# A nanobody against a Marinomonas LysR regulator

An arginine projects from a helix in the middle of this binding site, with serines nearby and a short loop and strands beyond. The target is a LysR family transcriptional regulator from Marinomonas hwangdonensis, possibly a single domain of it. All structures and binding changes here are computational predictions, not observations.

Target sequence: MNLDRFDFNQLYVFYVLYEERSLKHAAERMNLSQSAISHKLSGLRKTFNDPLFERKNRQMQPTLFSEKLVIEIEPIIKQLFSFYKKINDFRTIKSA

Starting nanobody: EVQLVESGGGLVQAGGSLRLSCVASGISLSLDDTAWYRQPPGNERDWVATITGDSTFYADSVKGRFTVSRDNAKNTLYLQMNSLEPEDTATYYCWDELNEIWGQGTLVTVSS

Predicted structure:
């Protein structure tokens, strides 16, 4: 894996897809088109060499690999959210 | 209008080969993740193979025997099936993930 070629937005898309189990719902949540979500999922499939999700019982279901992957990605996502909160604190604070 | 049409099914002896085709219209297969599924008689539809970009993935039961490929110029998905076994008997379906559509299916019967 070459980090210079890796699209880090793909990790968050994977996480959102895991929670939503739907291209449509993931697209709505992220305010992206379904094709944008699908494209990022295609990139993830190549990176991890796994279909990650498959159609089963009329639903998008995670593979066993995806179940293991989410355990590894969750701490990374939490750290990104923590960083995002710090950005909000970068604003100049002035006393009233 | 988006449509997937499978063809190439038929009766084949165990150990034989078949090549299935899925022709798409109204979408470009090169942009979508697409897959083959199969439904054995009296059973649920099971995943067989997925193609995403240049990468392919296979169910364990077909690895080494089946090959999925795509011809972007013909907007056609293929499934090359070799060393066929009676348990491969099923209706085979093409699936486009983005549009969530199925083809009508093509029947493959493998005789012992």
């Amino acid at each position: 894996m070459n980090l210079d070629r890796f699209d880090f937005n793909q990790l968050y898309v994977f996480y959102v897809l895991y929670e939503e189990r739907s291209l449509k719902h993931a697209a709505e949540r992220m305010n992206l088109s379904q094709s944008a979500i699908s494209h990022k999922l295609s990139g993830l499939r190549k990176t991890f060499n796994d279909p990650l999700f498959e159609r089963k019982n009329r639903q998008m279901q995670p593979t066993l690999f995806s179940e293991k992957l989410v355990i590894e990605i969750e701490p990374i996502i939490k750290q990104l959210f923590s960083f995002y909160k710090k950005i909000n604190d970068f604003r100049t604070i002035k006393s009233a | 209008e988006v449509q997937l049409v499978e063809s190439g099914g038929g009766l084949v002896q165990a150990g034989g080969s078949l090549r299935l085709s899925c022709v798409a219209s109204g979408i470009s297969l090169s942009l979508d993740d697409t897959a083959w599924y199969r439904q054995p008689p009296g059973n649920e539809r099971d995943w067989v193979a997925t193609i995403t970009g240049d990468s392919t993935f296979y169910a364990d039961s077909v690895k080494g025997r089946f090959t999925v490929s795509r011809d972007n110029a013909k907007n056609t998905l293929y499934l090359q099936m070799n060393s066929l076994e009676p348990e491969d008997t099923a209706t085979y379906y093409c699936w486009d993930e983005l549009n969530e559509i199925w083809g009508q299916g093509t029947l493959v019967t493998v005789s012992s």

Numbering is sequential along each chain, with no antibody scheme applied. At the start, the nanobody's CDR loops meet the target's helical Gln34, Ser42 and Arg45 and its Asn49–Pro51 loop. CDR3 and framework residues surround the target's Arg55, on a strand.

Every swap is in the nanobody. Each variant is built on and compared with the reference, the best design so far, and replaces it only by improving on it.

## The helical face

The swap p.Glu97Val removes a CDR3 glutamate that forms a salt bridge with the target's Arg45. In this variant, predicted recognition of the target is much poorer. No reliable bound arrangement emerges, probably because a short hydrocarbon side chain cannot pair with the arginine's charge.

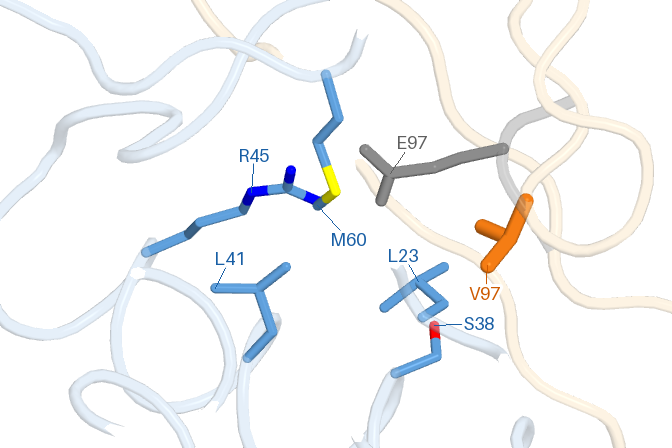
The p.Glu97Val swap (old side chain gray, new one orange) with the target's Leu23, Ser38, Leu41, Arg45 and Met60 in blue. Each close-up shows one of several predicted models, with close polar atoms joined by dashes; the discussion ignores those that don't recur across predictions.

In CDR2, p.Thr52Tyr replaces a threonine hydrogen-bonded to the target's Ser42. Against the reference, predicted binding is far weaker. The complex cannot be modelled with confidence. Tyrosine keeps a hydroxyl, but on a long ring that plausibly does not fit so close to the helix.

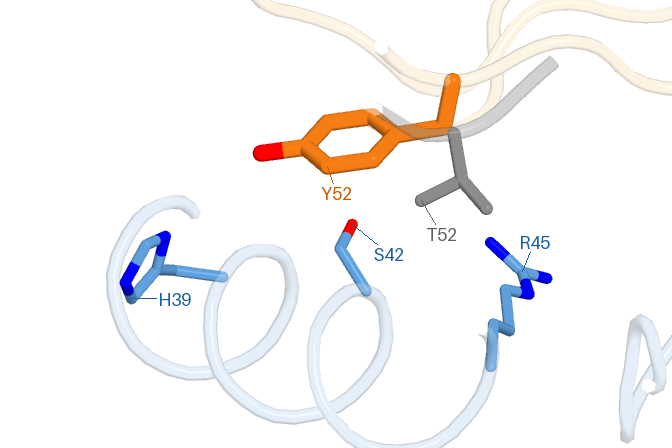
The p.Thr52Tyr swap beside the target's His39, Ser42 and Arg45.

CDR3's Leu98 rests against the target's Gln34. The predicted affinity conferred by p.Leu98Tyr trails that of the reference. The variant's placement is uncertain, though a rigid aromatic ring may suit this spot less than a compact aliphatic chain.

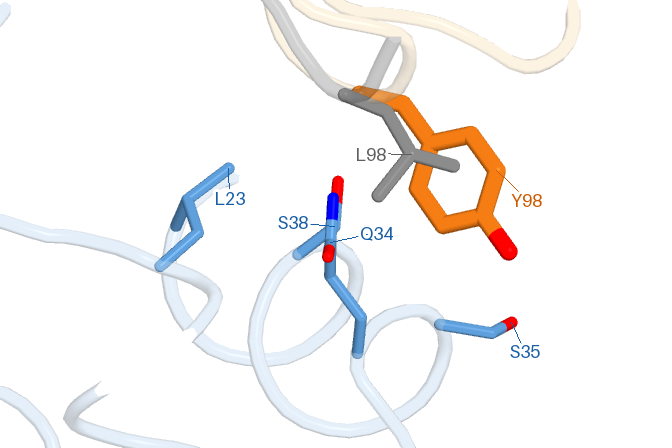
The p.Leu98Tyr swap with the target's Leu23, Gln34, Ser35 and Ser38.

The swap p.Asp33Glu lengthens a CDR1 aspartate that lies against the target's Ser42, hydrogen-bonds to it and forms a salt bridge with Arg45. Computed binding is much weaker, and no dependable complex results. Since the charge is unchanged, the extra length is the likely problem.

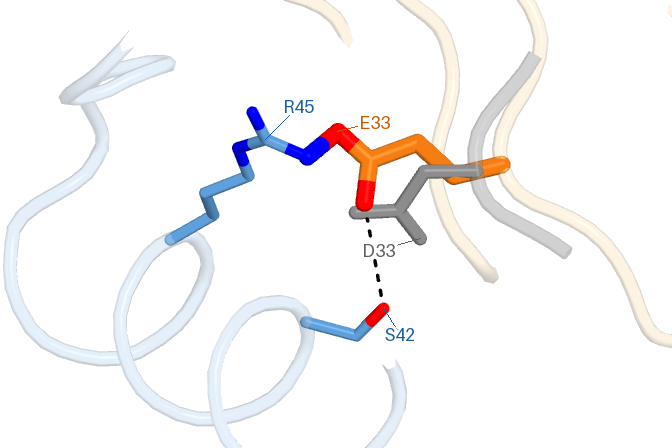
The p.Asp33Glu swap near the target's Ser42 and Arg45.

The nanobody's Ser55, in CDR2, only grazes the target's Lys46. In the p.Ser55Arg variant, predicted recognition is poorer. Its binding geometry is unresolved, but repulsion between the new positive charge and the lysine is a reasonable guess.

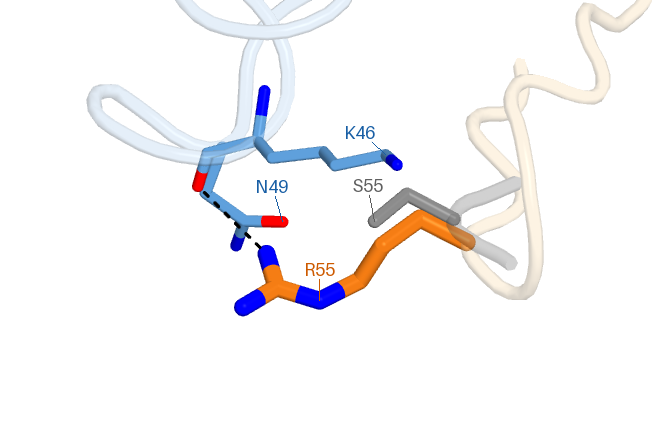
The p.Ser55Arg swap with the target's Lys46 and Asn49.

The swap p.Thr52Ile exchanges the hydroxyl that bonds to the target's Ser42 for hydrocarbon. Relative to the reference, modelled binding is weaker, with no trustworthy placement. Isoleucine is larger and cannot form that bond, so along with the tyrosine result it suggests a need for something small and polar.

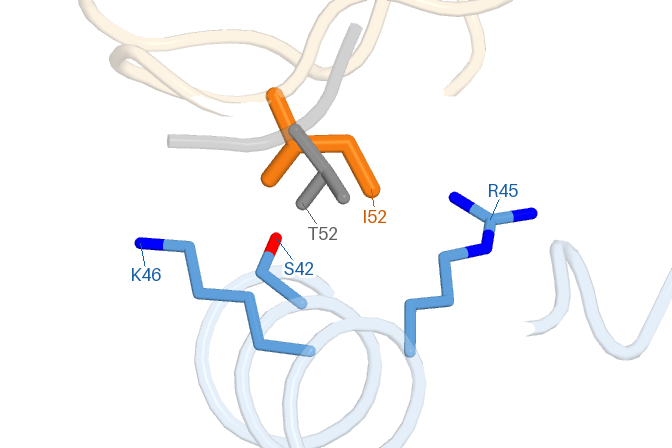
The p.Thr52Ile swap beside the target's Ser42, Arg45 and Lys46.

With p.Glu97Tyr, an aromatic ring replaces the acid paired with the target's Arg45. The predicted affinity falls far short of the reference, and the nanobody finds no convincing position. A large polar side chain appears to be no more a substitute for the charge than valine is.

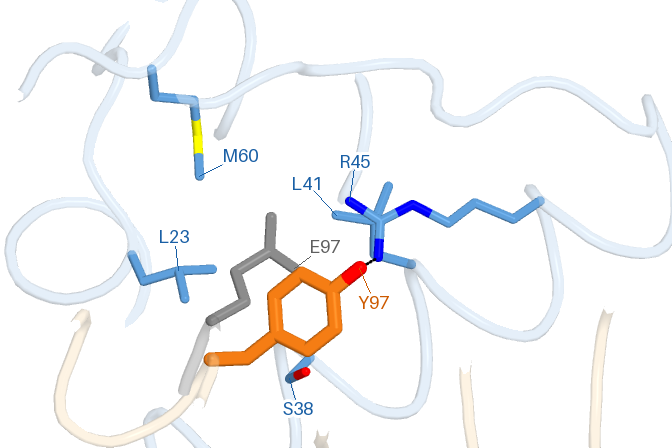
The p.Glu97Tyr swap among the target's Leu23, Ser38, Leu41, Arg45 and Met60.

## Arg45 and the adjoining loop

CDR2's Phe57 lies across the target's Arg45, Asn49 and Asp50, and p.Phe57Tyr adds a hydroxyl to its ring. Weaker binding is computed. The complex is too uncertain to show why, although the hydroxyl may be awkward to accommodate.

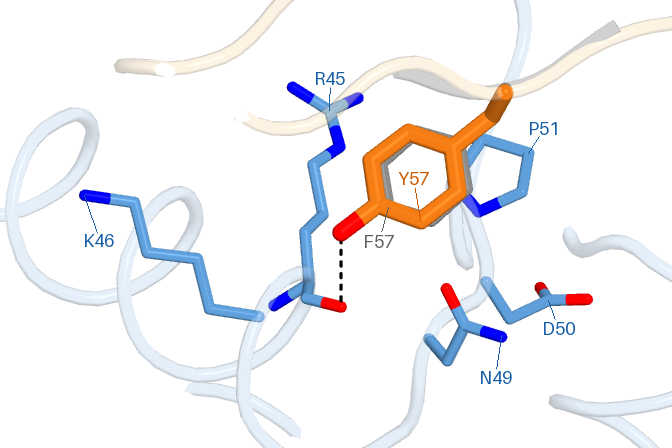
The p.Phe57Tyr swap with the target's Arg45, Lys46, Asn49, Asp50 and Pro51.

The swap p.Phe57Gln puts a flexible amide on that same patch. In this variant, predicted recognition is much poorer, and no credible bound structure appears. The broad, flat face of the ring probably provides packing that glutamine cannot.

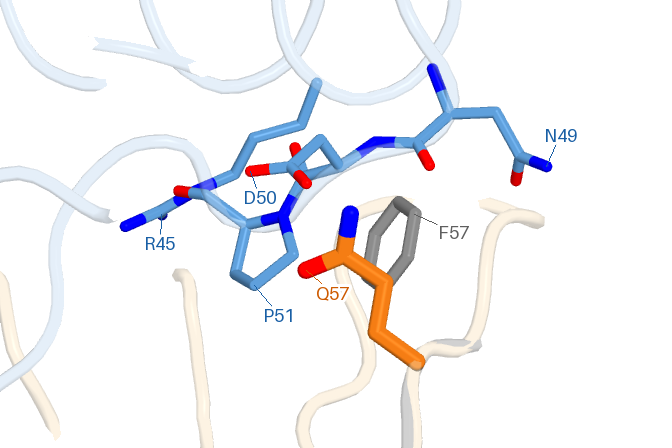
The p.Phe57Gln variant laid onto the reference pose, with the target's Arg45, Asn49, Asp50 and Pro51.

In CDR1, p.Asp33Thr puts a neutral side chain in place of the acid that engages the target's Ser42 and Arg45. Compared with the reference, predicted binding is stronger, and this variant becomes the reference. Thr33 hydrogen-bonds to Arg45, giving up the salt bridge and the Ser42 contacts, while the neighboring Asp32 gains a hydrogen bond to the target's Ser38. Given the glutamate result, compact shape seems to matter more here than charge, perhaps because Glu97 already supplies Arg45 with an acid.

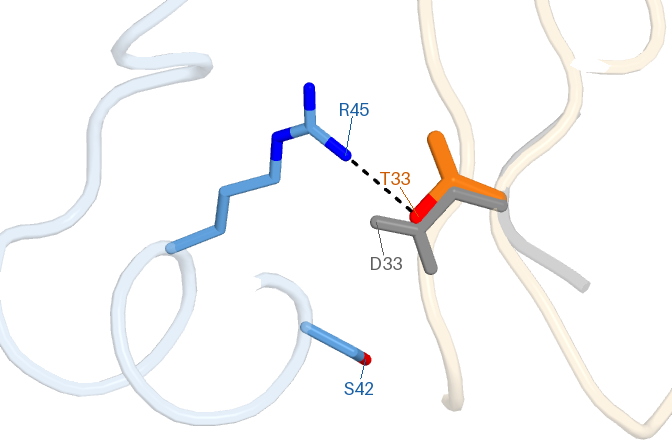
The p.Asp33Thr swap near the target's Ser42 and Arg45.

Phe57 now touches the target's Pro51 as well as Arg45, Asn49 and Asp50. The affinity predicted for p.Phe57Ser lags far behind that of the reference. No binding mode is well supported, and serine is presumably too small to cover the patch.

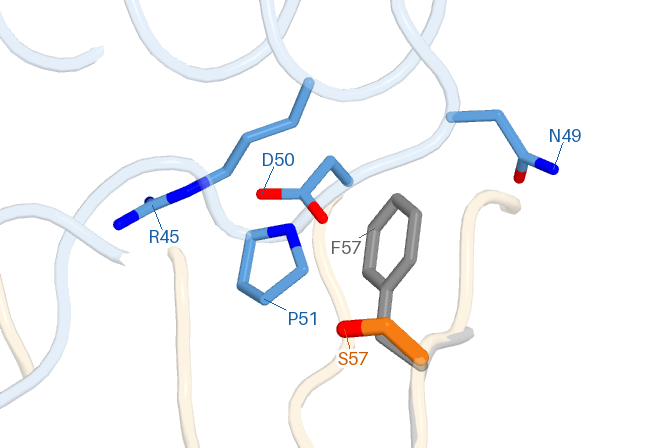
The p.Phe57Ser variant laid onto the reference pose, with the target's Arg45, Asn49, Asp50 and Pro51.

## The strands and the rim

The swap p.Glu100Asp shortens a CDR3 acid that pairs with the target's Arg55 in the starting design but has no consistent partner in the current reference. Tighter binding is computed, so the swap joins p.Asp33Thr in the reference. Asp100 forms a salt bridge with Arg55, and the nanobody's Trp95 and Glu97 gain contact with the target's Met60, although Asp32 loses its bond to Ser38. The shorter chain may hold its charge in place more steadily and let CDR3 settle closer.

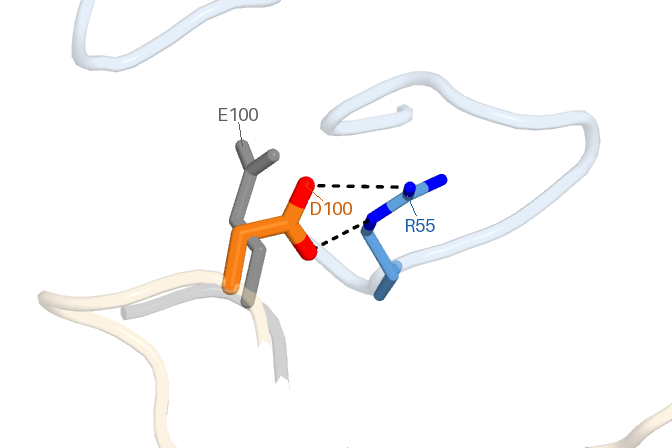
The p.Glu100Asp swap and the target's Arg55.

At the rim, p.Ser55Phe enlarges the serine that brushes the target's Lys46. In this variant, predicted recognition is about the same, and the swap is not carried forward. The ring lies against Lys46 without apparent benefit. The position seems to tolerate bulk, which points to charge as the difficulty with arginine.

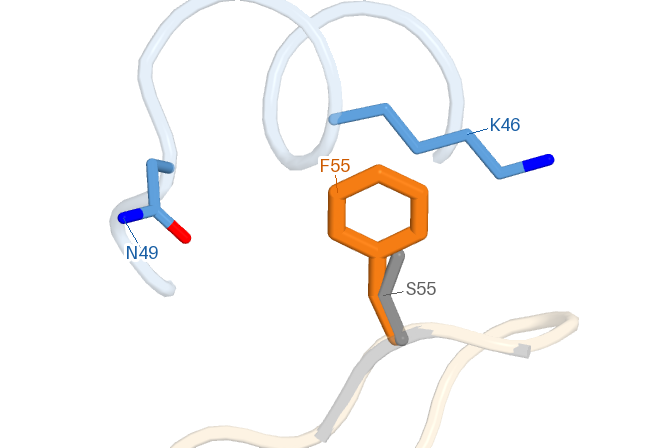
The p.Ser55Phe swap with the target's Lys46 and Asn49.

The swap p.Glu97Arg reverses the charge of a residue that now touches the target's Leu23 and Met60 while pairing with Arg45. Against the reference, predicted binding is far weaker, and the complex is poorly defined. The two arginines would likely repel, and like valine and tyrosine this replacement forfeits the salt bridge.

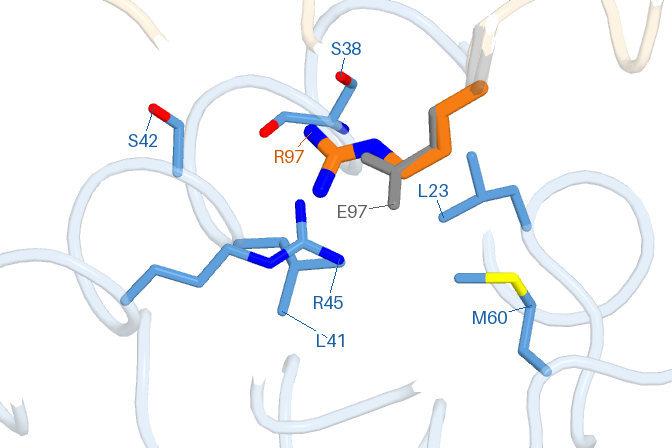
The p.Glu97Arg variant laid onto the reference pose, with the target's Leu23, Ser38, Leu41, Ser42, Arg45 and Met60.

With p.Leu98Phe, a plain ring replaces the leucine beside the target's Gln34. Its predicted affinity trails that of the reference. Phe98 lies instead against the target's Ser35, Ser38 and His39, while Glu97 touches and hydrogen-bonds to Ser38 but leaves Met60. The ring may pull CDR3 out of its preferred position, which could also apply to tyrosine. New contacts do not necessarily mean a better fit.

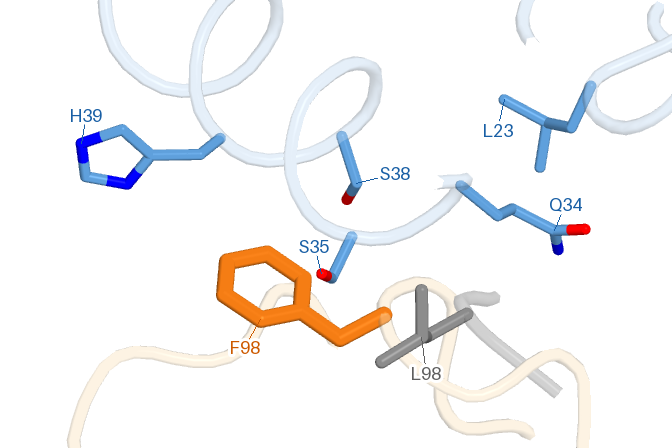
The p.Leu98Phe swap with the target's Leu23, Gln34, Ser35, Ser38 and His39.

## Around the two arginines

The swap p.Phe57Tyr recurs, now on the p.Asp33Thr + p.Glu100Asp background, where the ring covers the target's Arg45 and Asn49–Pro51. Computed binding is again weaker. Tyr57 keeps that packing and adds a hydrogen bond to the backbone of Arg45, so the contacts do not explain the loss. Stripping water from the hydroxyl may cost more than the bond returns.

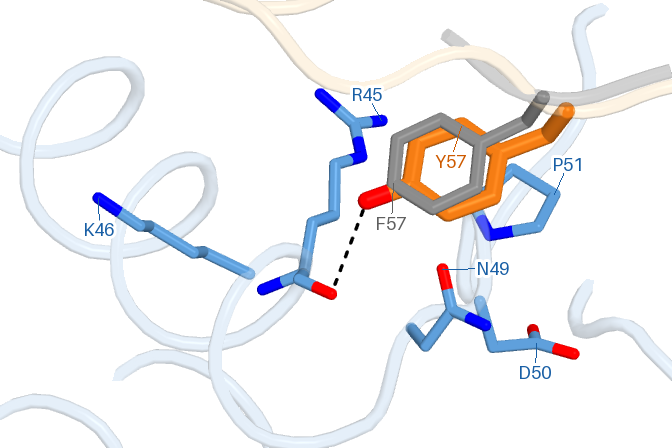
The p.Phe57Tyr swap with the target's Arg45, Lys46, Asn49, Asp50 and Pro51.

The swap p.Asp100Gly removes the side chain paired with the target's Arg55. In this variant, predicted recognition is much poorer. Gly100 makes no lasting contact, and both Trp95 and Glu97 lose touch with the target's Met60. These contacts arrive with aspartate and leave with it, suggesting that its salt bridge anchors CDR3. Glycine's flexibility may add to the loss.

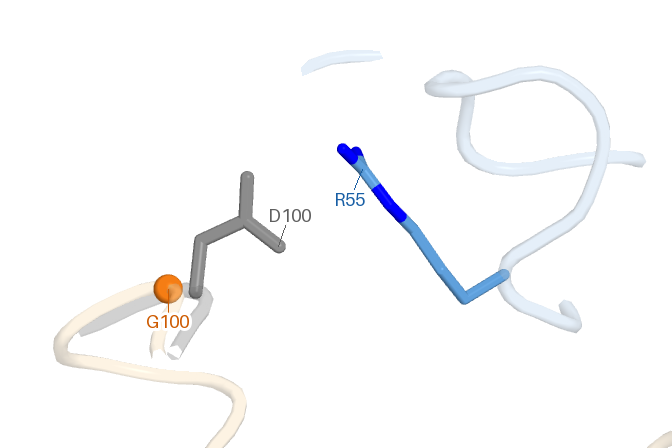
The p.Asp100Gly swap and the target's Arg55.

With p.Phe57Thr, a small branched side chain replaces the ring over the target's Arg45 and adjoining loop. Relative to the reference, modelled binding is far weaker, with no reliable placement. As with glutamine and serine, the missing aromatic surface is the probable cause.

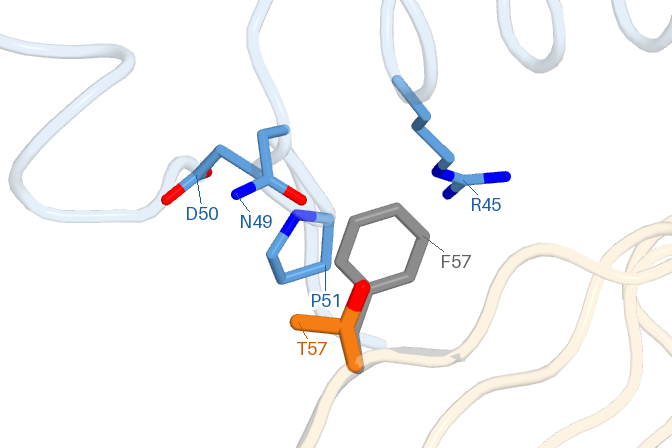
The p.Phe57Thr variant laid onto the reference pose, with the target's Arg45, Asn49, Asp50 and Pro51.

The swap p.Thr52Ser trims a methyl group from a residue that hydrogen-bonds to the target's Ser42 and now also leans on Arg45. The predicted affinity exceeds that of the reference, and the swap is kept. Ser52 hydrogen-bonds to both Ser42 and Arg45. In CDR1, Thr33 gains a bond to Ser42 and Asp32 recovers its bond to Ser38. Losing the methyl probably lets both loops fit the helix more closely, consistent with the results for bulkier isoleucine and tyrosine.

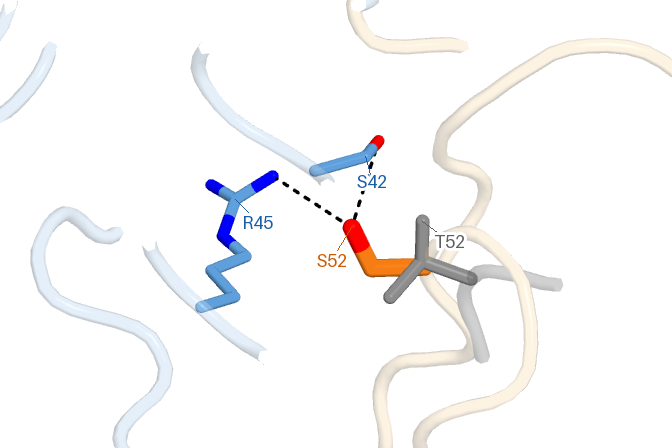
The p.Thr52Ser swap beside the target's Ser42 and Arg45.

## The interface as a whole

The best design is p.Asp33Thr + p.Thr52Ser + p.Glu100Asp. It is predicted to bind far better than the starting nanobody, with moderate confidence in the modelled interface.

Final nanobody: EVQLVESGGGLVQAGGSLRLSCVASGISLSLDTTAWYRQPPGNERDWVATISGDSTFYADSVKGRFTVSRDNAKNTLYLQMNSLEPEDTATYYCWDELNDIWGQGTLVTVSS

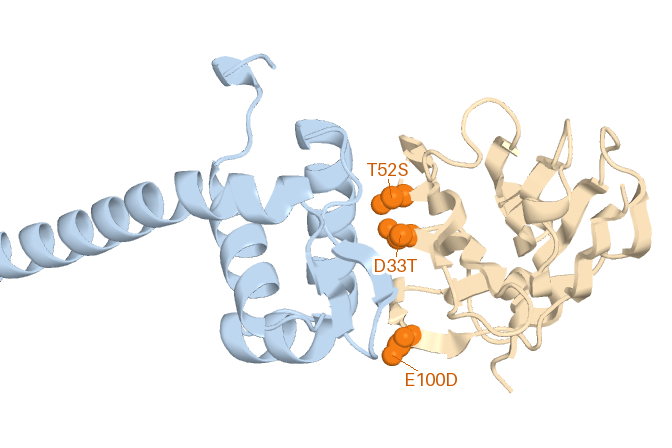
The whole final complex, with the target pale blue, the nanobody pale orange and the side chains that differ from the start as orange spheres.

The predictions favor a binder organized around the target's two arginines. For Arg45, they favor glutamate at nanobody position 97 and phenylalanine at 57, whose ring also covers the adjoining loop. Small hydroxyl side chains, Thr33 and Ser52, suit the space by the target's Ser42 and Arg45, with the nanobody's Asp32 reaching Ser38.

For the target's Arg55, the preferred partner is a short acid, Asp100. The nanobody's Tyr37, Trp95 and Trp102 also lie against that arginine, and Trp47 meets the target's Pro51 and Glu54. These aromatic residues are never varied, so their importance is untested.

At the edges, the predictions favor leucine over aromatic rings at nanobody position 98, and accept serine or phenylalanine at 55 but disfavor arginine there. They argue most strongly against losing the acid at 97 or 100, removing the ring at 57, or placing long side chains at 33 or 52.